# Nanobody recognition of a CMP/dCMP-type deaminase

A tryptophan on a helix, close to a Pro-Pro-Cys loop, marked the site studied here on a CMP/dCMP-type deaminase domain-containing protein from the PVC group. Substitutions in a nanobody were tried in succession, each on the best design so far, termed the template. All structures, and all gains, losses and neutral results, were computed rather than measured.

Target sequence: MVGQEEGKDDLKTRGFGKMSWVVAGLAAAWIWTAAAGAQDKLPPEQIVPTVRQPTLRKLHPEKDALVRERIELYRAKLPEQYRRRNNFAWACAKIKGMDKVEFYAHSGIQSLDDFSGKIAAELADISLKPQKGRYKALCVNQNDVVDGNDCWVRTVDTEYKIIEDMATRLPDVSVKGRIKLYTDLPPCASCWNAMKQFMAEYTNVHMSVLYRSK

Starting nanobody: QVQLQESGGGTVQPGGSLKLSCSAAPEDYDILITMGWFRQAPGQEREFVAGINWDGDNTYYADSVKGRFTISRDNAMNAVYLQMNSVKAEDTAVYYCAATPFRGFVYKAEYIDYWGQGTQVTVSS

Predicted complex (target, then binder):
């Protein structure tokens, strides 16, 4: 199933969908507020520019050939209908204290409950929608508008599922390591924000994000 | 860090036209997934003006500029443009190029990762 539909249902059942509609109504105006006085901006030292964030680049056909082979190996584990639809993500993590090295997720797969036992066994290591997320996800609609009409909270997105899965395995936030994360599409606002939250918690872990060149 | 270079600001009469440009070095451009413009008048918060996704297929406009302003993107030139037509006095502001390393569109300045230095647009008769 496509994650957009299930994510939309999750948003409505979690109550944030109504809040996003209200926020989107306010945001859609984009009107100068007349209430703001002639006050100066906050002093520069009150604006904190140094939030750690992942690096981002396009997947290179030659320089990333080995990474591409791993991506396609994990994509091939999915039933055929998932291989070329919606978003797929893969990650390689070398983090002290975590035995699992490779992670993968698909935006249309939130649990294995609807799969046959054979398929569920093949996908036992896939990252799934967390029961209780650690990182805050944003409400983003089908047109990628934050708090837009019919948005849903993006706990179904592939990057979100992968970093939540990693976090369940890393009780010690001081661990050191690196993550290389590939995603078919550039990350949406929600996943980018969630990755920043992950890196703010795991301050000794570096994250590189690759996206498919179109 | 990423540097966004704005140009094209200036003074224009009501009803006139102006074109703003924002560019980045080639090594920085690949991470500028969504680009756009915000503006700030004296005593106001920065407000969204227009945005464009990485592939150029989706454009977004604030209601106050819809039909008058056009955003476009030239990935070969590593640049985004804002064509401002039929300008009004209320369009007077500092215009900031904005970019994010994520796809899609944000109305709130707090989600913007990269800012230009700003270019003044003054609409006066």
């Amino acid at each position: 199933m496509v994650g957009q539909e299930e994510g939309k249902d999750d948003l409505k059942t979690r109550g944030f969908g109504k809040m996003s509609w209200v926020v989107a109504g306010l945001a859609a105006a984009w009107i100068w507020t007349a209430a703001a006085g002639a006050q100066d901006k906050l002093p520069p030292e009150q604006i904190v520019p140094t939030v750690r964030q992942p690096t981002l680049r396009k997947l290179h056909p030659e320089k990333d050939a080995l990474v591409r082979e791993r991506i396609e190996l994990y994509r091939a584990k999915l039933p055929e209908q998932y291989r070329r639809r919606n978003n797929f993500a893969w990650a390689c993590a070398k983090i002290k204290g975590m035995d699992k090295v490779e992670f993968y997720a698909h935006s249309g797969i939130q649990s294995l409950d609807d799969f046959s036992g054979k398929i569920a066994a093949e996908l036992a290591d896939i990252s799934l929608k967390p029961q209780k997320g650690r990182y805050k996800a944003l409400c983003v609609n089908q047109n990628d508008v934050v708090d837009g009409n019919d948005c849903w909270v993006r706990t179904v997105d592939t990057e979100y599922k992968i970093i939540e899965d990693m976090a369940t395995r890393l009780p010690d936030v001081s661990v050191k390591g690196r993550i290389k994360l590939y995603t078919d599409l550039p990350p949406c606002a929600s996943c980018w924000n969630a990755m920043k939250q992950f890196m703010a918690e795991y301050t000794n872990v570096h994250m590189s994000v690759l996206y498919r060149s179109k | 860090q990423v540097q966004l270079q704005e140009s094209g600001g200036g003074t224009v009469q009501p009803g006139g036209s102006l074109k703003l440009s924002c560019s980045a070095a080639p090594e920085d451009y690949d991470i500028l997934i969504t680009m756009g413009w915000f503006r700030q008048a004296p005593g106001q918060e920065r407000e969204f003006v227009a945005g464009i996704n990485w592939d150029g297929d989706n454009t977004y406009y604030a209601d106050s500029v819809k039909g008058r302003f056009t955003i476009s993107r030239d990935n070969a030139m590593n640049a985004v443009y804002l064509q401002m037509n039929s300008v009004k006095a209320e369009d007077t502001a500092v215009y900031y190029c904005a970019a994010t390393p994520f796809r899609g569109f944000v109305y709130k300045a707090e989600y913007i990762d990269y800012w230009g230095q700003g270019t003044q647009v003054t609409v006066s008769s």

Residues were numbered sequentially along each chain, without an antibody scheme. Initially, the binder's CDR3 loop reached from target Trp192 across Pro186, Pro187 and Cys188 to the loop bearing Asp144, Val145 and Val146. CDR1 lay against target Leu56, and CDR2 reached Lys214.

## The CDR1 edge and central CDR3

The first variant, Ile31→Trp, replaced a CDR1 residue resting on target Leu56. The modelled interface deteriorated sharply. The tryptophan lay instead against target Cys92, Lys94, Ile179 and Lys180, and binder Asp30 lost its salt bridge to target Lys58. The indole was probably too bulky for the original position.

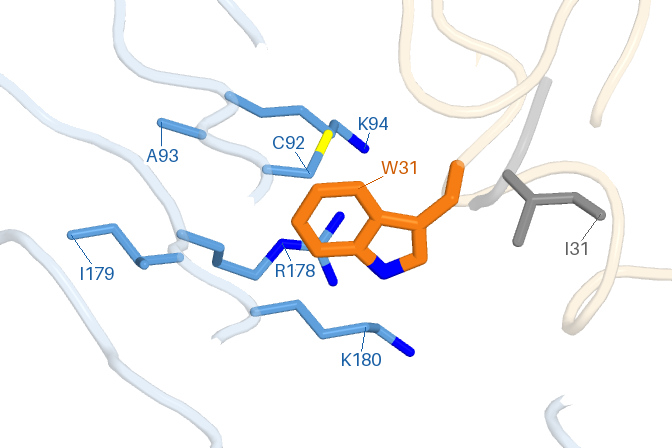
Ile31→Trp near target Cys92, Lys94, Ile179 and Lys180 (blue), with the old side chain (gray) overlaid on the pose of the new (orange). In every panel, a dashed line is a polar contact in that particular model; only those that persist from model to model count as bonds in the text.

In CDR3, Val106→Ala shortened a side chain touching target Val146. The modelled interaction became stronger, and this variant became the template. Alanine still reached Val146, while a shift in pose separated binder Arg46 from the like-charged target Lys41. Easier seating or reduced repulsion may have contributed.

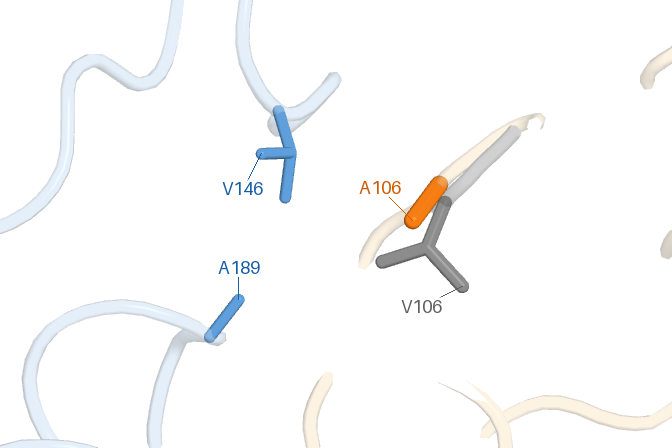
Val106→Ala beside target Val146 and Ala189.

Arg103→Gln altered a CDR3 residue that lay against target Leu185 and Cys188 and, despite nearby Arg154, formed a salt bridge with Asp144. It also hydrogen-bonded to the backbone of target Pro186 and Pro187. A much weaker modelled interaction resulted. Glutamine kept the backbone bonds in a different pose, suggesting that these could not compensate for the lost charge and packing.

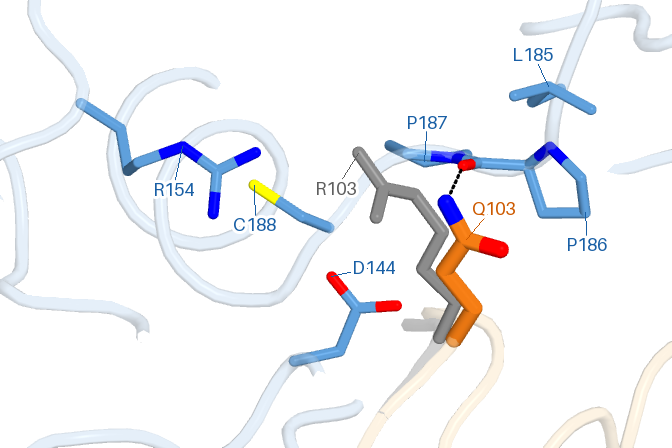
Arg103→Gln among target Asp144, Arg154 and Leu185 to Cys188.

Next door, Phe102→Met replaced the ring lying on target Cys188, Ala189 and Trp192. The modelled interface deteriorated greatly. Methionine reached Ala189 and Trp192 but not Cys188, and its flexible chain probably covered this patch less well than a flat ring.

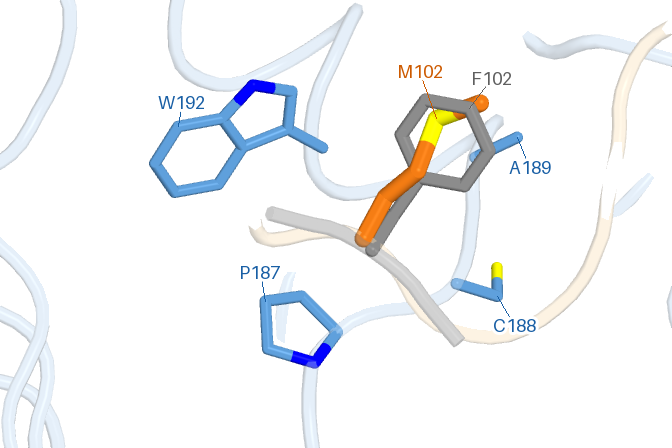
Phe102→Met with target Cys188, Ala189 and Trp192.

## The CDR3 flank and the neighbouring loops

Further along CDR3, Tyr111→Ile exchanged a residue that leaned on target Leu138 and Val146. The modelled interaction was essentially unchanged, and the template was kept. Isoleucine found no lasting partner, and binder Asp113 lost a salt bridge to target Lys196, so these contacts appeared dispensable.

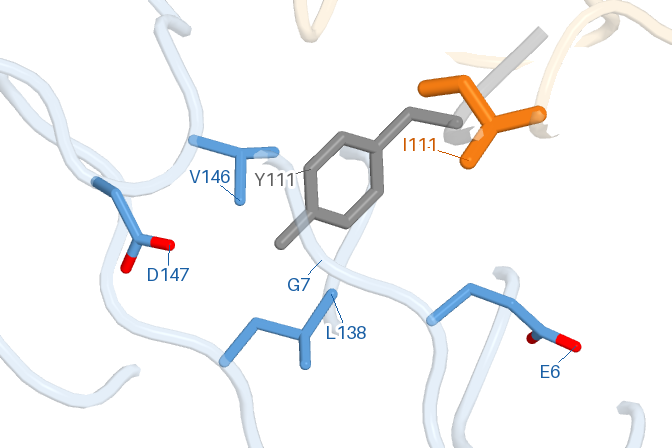
Tyr111→Ile near target Leu138, Val146 and Asp147.

Glu110→Pro changed a CDR3 residue with no persistent target contact. The modelled interface neither improved nor deteriorated. Proline also stayed unengaged, and its rigidity seemed tolerated, although the bridge to target Lys196 again disappeared.

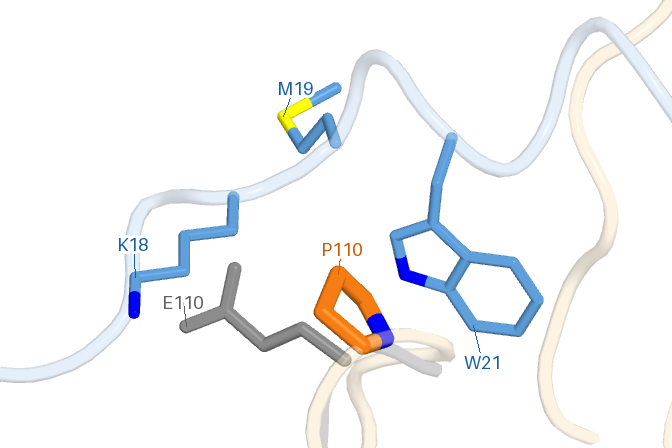
Glu110→Pro in overlay, with target Lys18, Met19 and Trp21.

At the same unengaged position, Glu110→Asp kept the charge on a shorter chain. This left the modelled interaction about level. Aspartate likewise made no stable contact, consistent with a position contributing little.

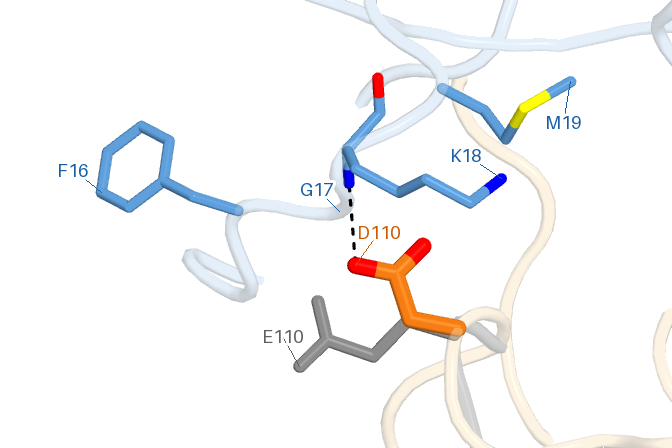
Glu110→Asp in overlay, with target Phe16 to Met19.

In CDR1, Ile33→Leu moved the branch point of a side chain touching target Leu56, Pro186 and Tyr211. The modelled interaction grew weaker. Leucine retained Leu56 and Pro186 but missed Tyr211, and binder Tyr60 lost its hydrogen bond to the backbone of target Asn143. The altered shape may have disturbed the seating of the neighbouring loops.

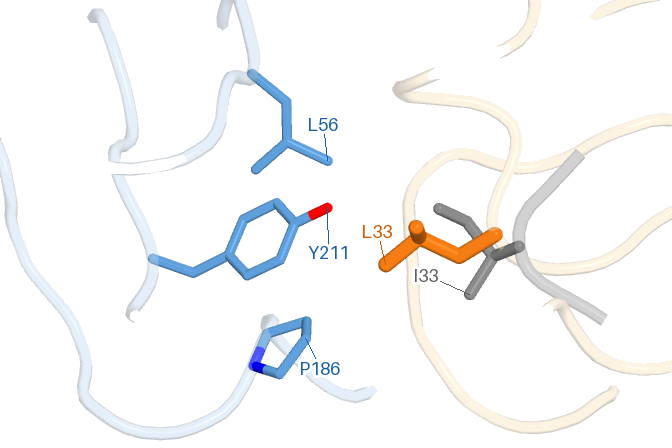
Ile33→Leu with target Leu56, Pro186 and Tyr211.

Tyr111→Glu put a charge where the binder's ring had met target Leu138 and Val146. Little changed in the strength of the modelled interaction. Glutamate made no lasting contact, binder Phe105 lost its backbone bonds to target Asp144 and Val146, and the bridge to Lys196 opened. The contacts did not explain why these losses cost so little.

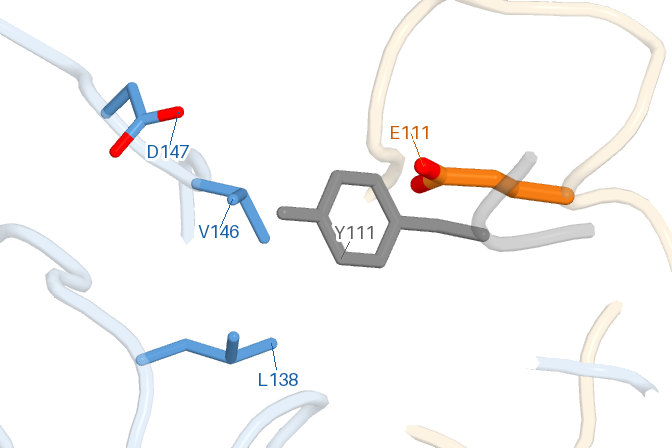
Tyr111→Glu near target Leu138, Val146 and Asp147.

Asp55→Glu lengthened a CDR2 side chain that touched target Lys214. The modelled interface improved, and the substitution was carried forward. Glutamate itself had no steady partner, but Lys214 gained a salt bridge and a backbone hydrogen bond with binder Asp30, plus packing from Ile33. This rearrangement plausibly outweighed the contacts those residues gave up with target Lys58, Leu56 and Tyr211.

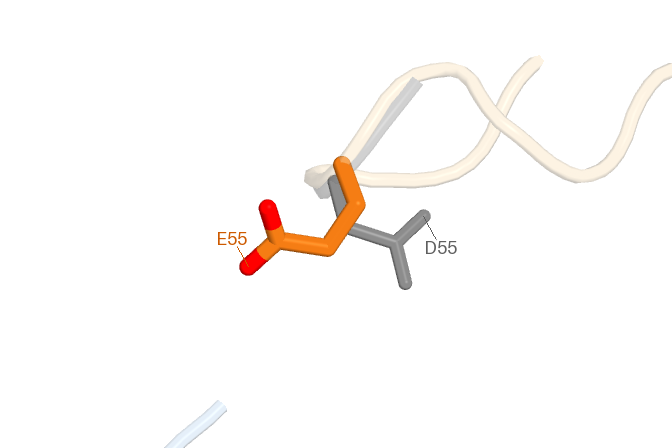
Asp55→Glu in overlay, with no target residue close enough to draw.

## The Trp192 helix and the proline loop

On the new template, Phe102→Leu placed a branched aliphatic group where the ring had covered target Cys188, Ala189 and Trp192. The modelled interaction became far weaker. No reliable pose emerged, so contacts could not be assigned, but together with methionine the result suggested that hydrophobicity alone was insufficient.

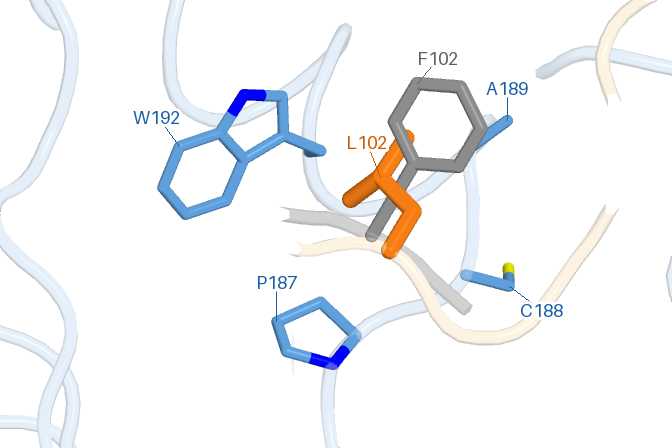
Phe102→Leu with target Cys188, Ala189 and Trp192.

Arg103→Ser truncated the binder side chain spanning target Asp144, Leu185 and Cys188. Here the modelled interface deteriorated. Serine hydrogen-bonded to the backbone of target Pro186 and Pro187, but the salt bridge and packing were gone, which probably accounted for the decline.

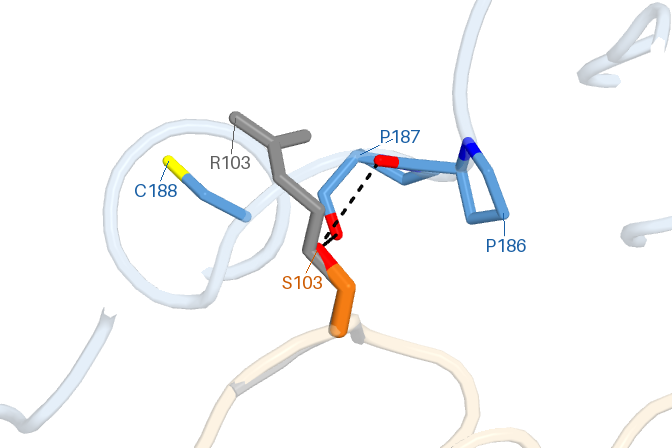
Arg103→Ser in overlay, with target Pro186, Pro187 and Cys188.

Asp113→Thr removed a CDR3 carboxylate that hydrogen-bonded to target Trp192 and paired with Lys196. The modelled interaction weakened. Threonine only grazed target Gln53 and Trp192, and binder Tyr114 lost its hold on Gln53. Because earlier variants had shed the Lys196 bridge harmlessly, the losses at Trp192 and Gln53 were likelier causes.

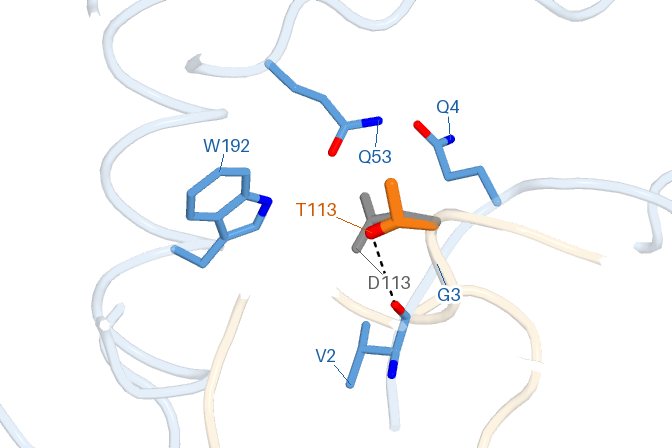
Asp113→Thr in overlay, near target Gln53 and Trp192.

## Around Val146, Leu56 and the CDR3 face

Ala106→Ser added a hydroxyl to the binder residue adjoining target Val146. The modelled interface held steady, and alanine stayed in the template. Serine preserved the contact, suggesting that either small residue fitted. A new salt bridge from binder Lys108 to target Asp147 brought no evident net gain.

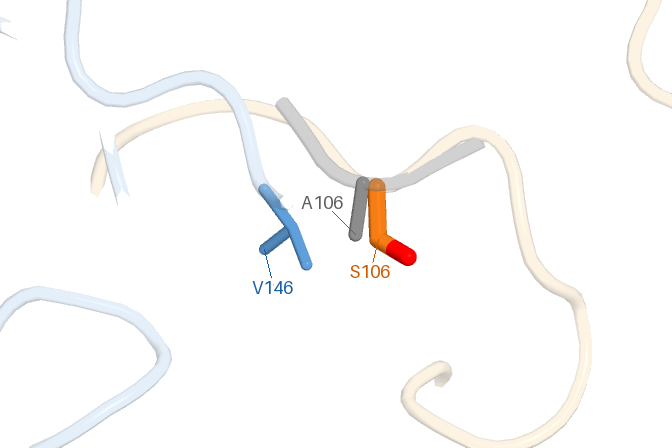
Ala106→Ser beside target Val146.

Ile31→Val trimmed the CDR1 side chain on target Leu56. No appreciable change in the modelled interaction followed. Valine kept both the contact and the pose, so the extra carbon of isoleucine seemed unnecessary.

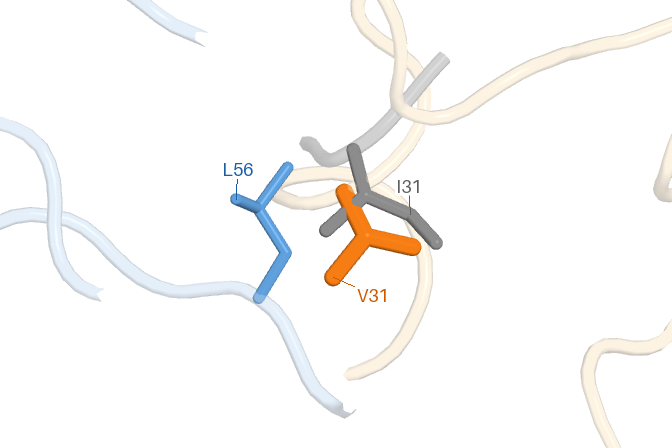
Ile31→Val beside target Leu56.

Arg103→Trp substituted a large neutral ring for the cation that met target Asp144, Leu185 and Cys188. The result was a weaker modelled interaction. Tryptophan rested on target Pro186 and kept the backbone bond to Pro187, but bulk apparently could not replace arginine's charge and reach.

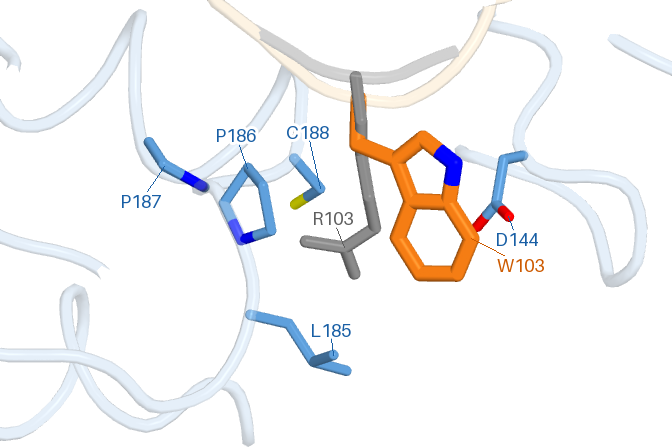
Arg103→Trp among target Asp144 and Leu185 to Cys188.

Pro101→Phe enlarged a CDR3 residue lying against target Trp192. The modelled interface deteriorated severely. Phenylalanine touched both Trp192 and Leu56, while binder Tyr114 no longer packed against target Gln53. Proline's compactness or backbone constraint may have been needed to position the loop.

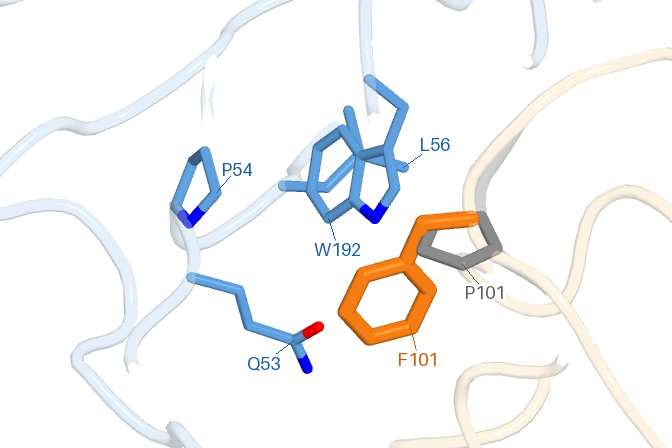
Pro101→Phe in overlay, with target Gln53, Leu56 and Trp192.

Ile112→Tyr changed a CDR3 residue lacking any stable target contact. The modelled interaction strengthened, making this variant the template. Tyrosine had no steady partner either, but binder Tyr111 regained a contact with target Val146, while binder Tyr107 left target Val145. An indirect effect on loop conformation was possible, though the contacts did not establish a cause.

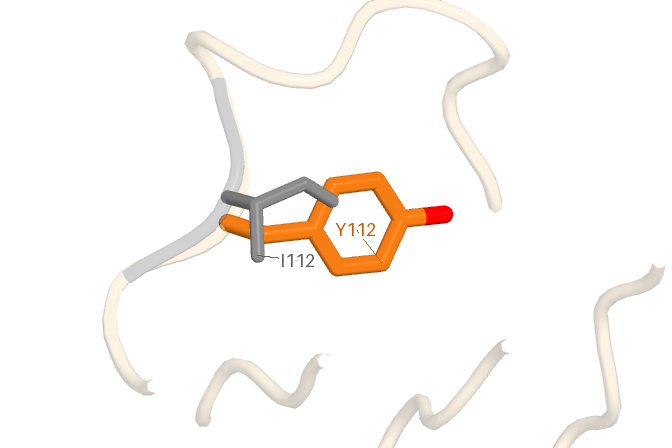
Ile112→Tyr in overlay, with no target residue close enough to draw.

## The interface as a whole

The best design carried Asp55→Glu/Val106→Ala/Ile112→Tyr, and its modelled interaction was far stronger than at the start, with a confidently predicted interface.

Final nanobody: QVQLQESGGGTVQPGGSLKLSCSAAPEDYDILITMGWFRQAPGQEREFVAGINWEGDNTYYADSVKGRFTISRDNAMNAVYLQMNSVKAEDTAVYYCAATPFRGFAYKAEYYDYWGQGTQVTVSS

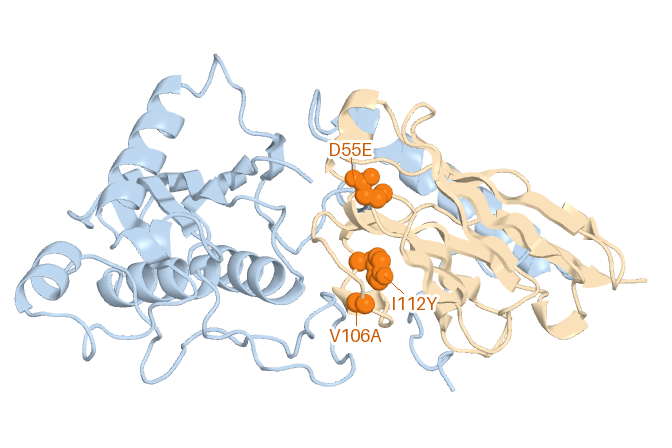
The final complex, with the target pale blue, the binder pale orange and the substituted side chains as orange spheres.

The predictions favored a binder anchored by CDR3: compact Pro101 and aromatic Phe102 against target Trp192, long, cationic Arg103 reaching target Asp144 across the proline loop, and the carboxylate of Asp113 hydrogen-bonding to target Trp192. Around this core, they favored a small residue at binder position 106, isoleucine or valine at 31, and isoleucine over leucine at 33. Binder Glu55 and Tyr112 appeared to help indirectly, whereas positions 110 and 111 tolerated the substitutions tried. The changes predicted to be best avoided were a bulky ring at 31 or 101, a nonaromatic residue at 102, and loss of the charged side chain at 103 or 113.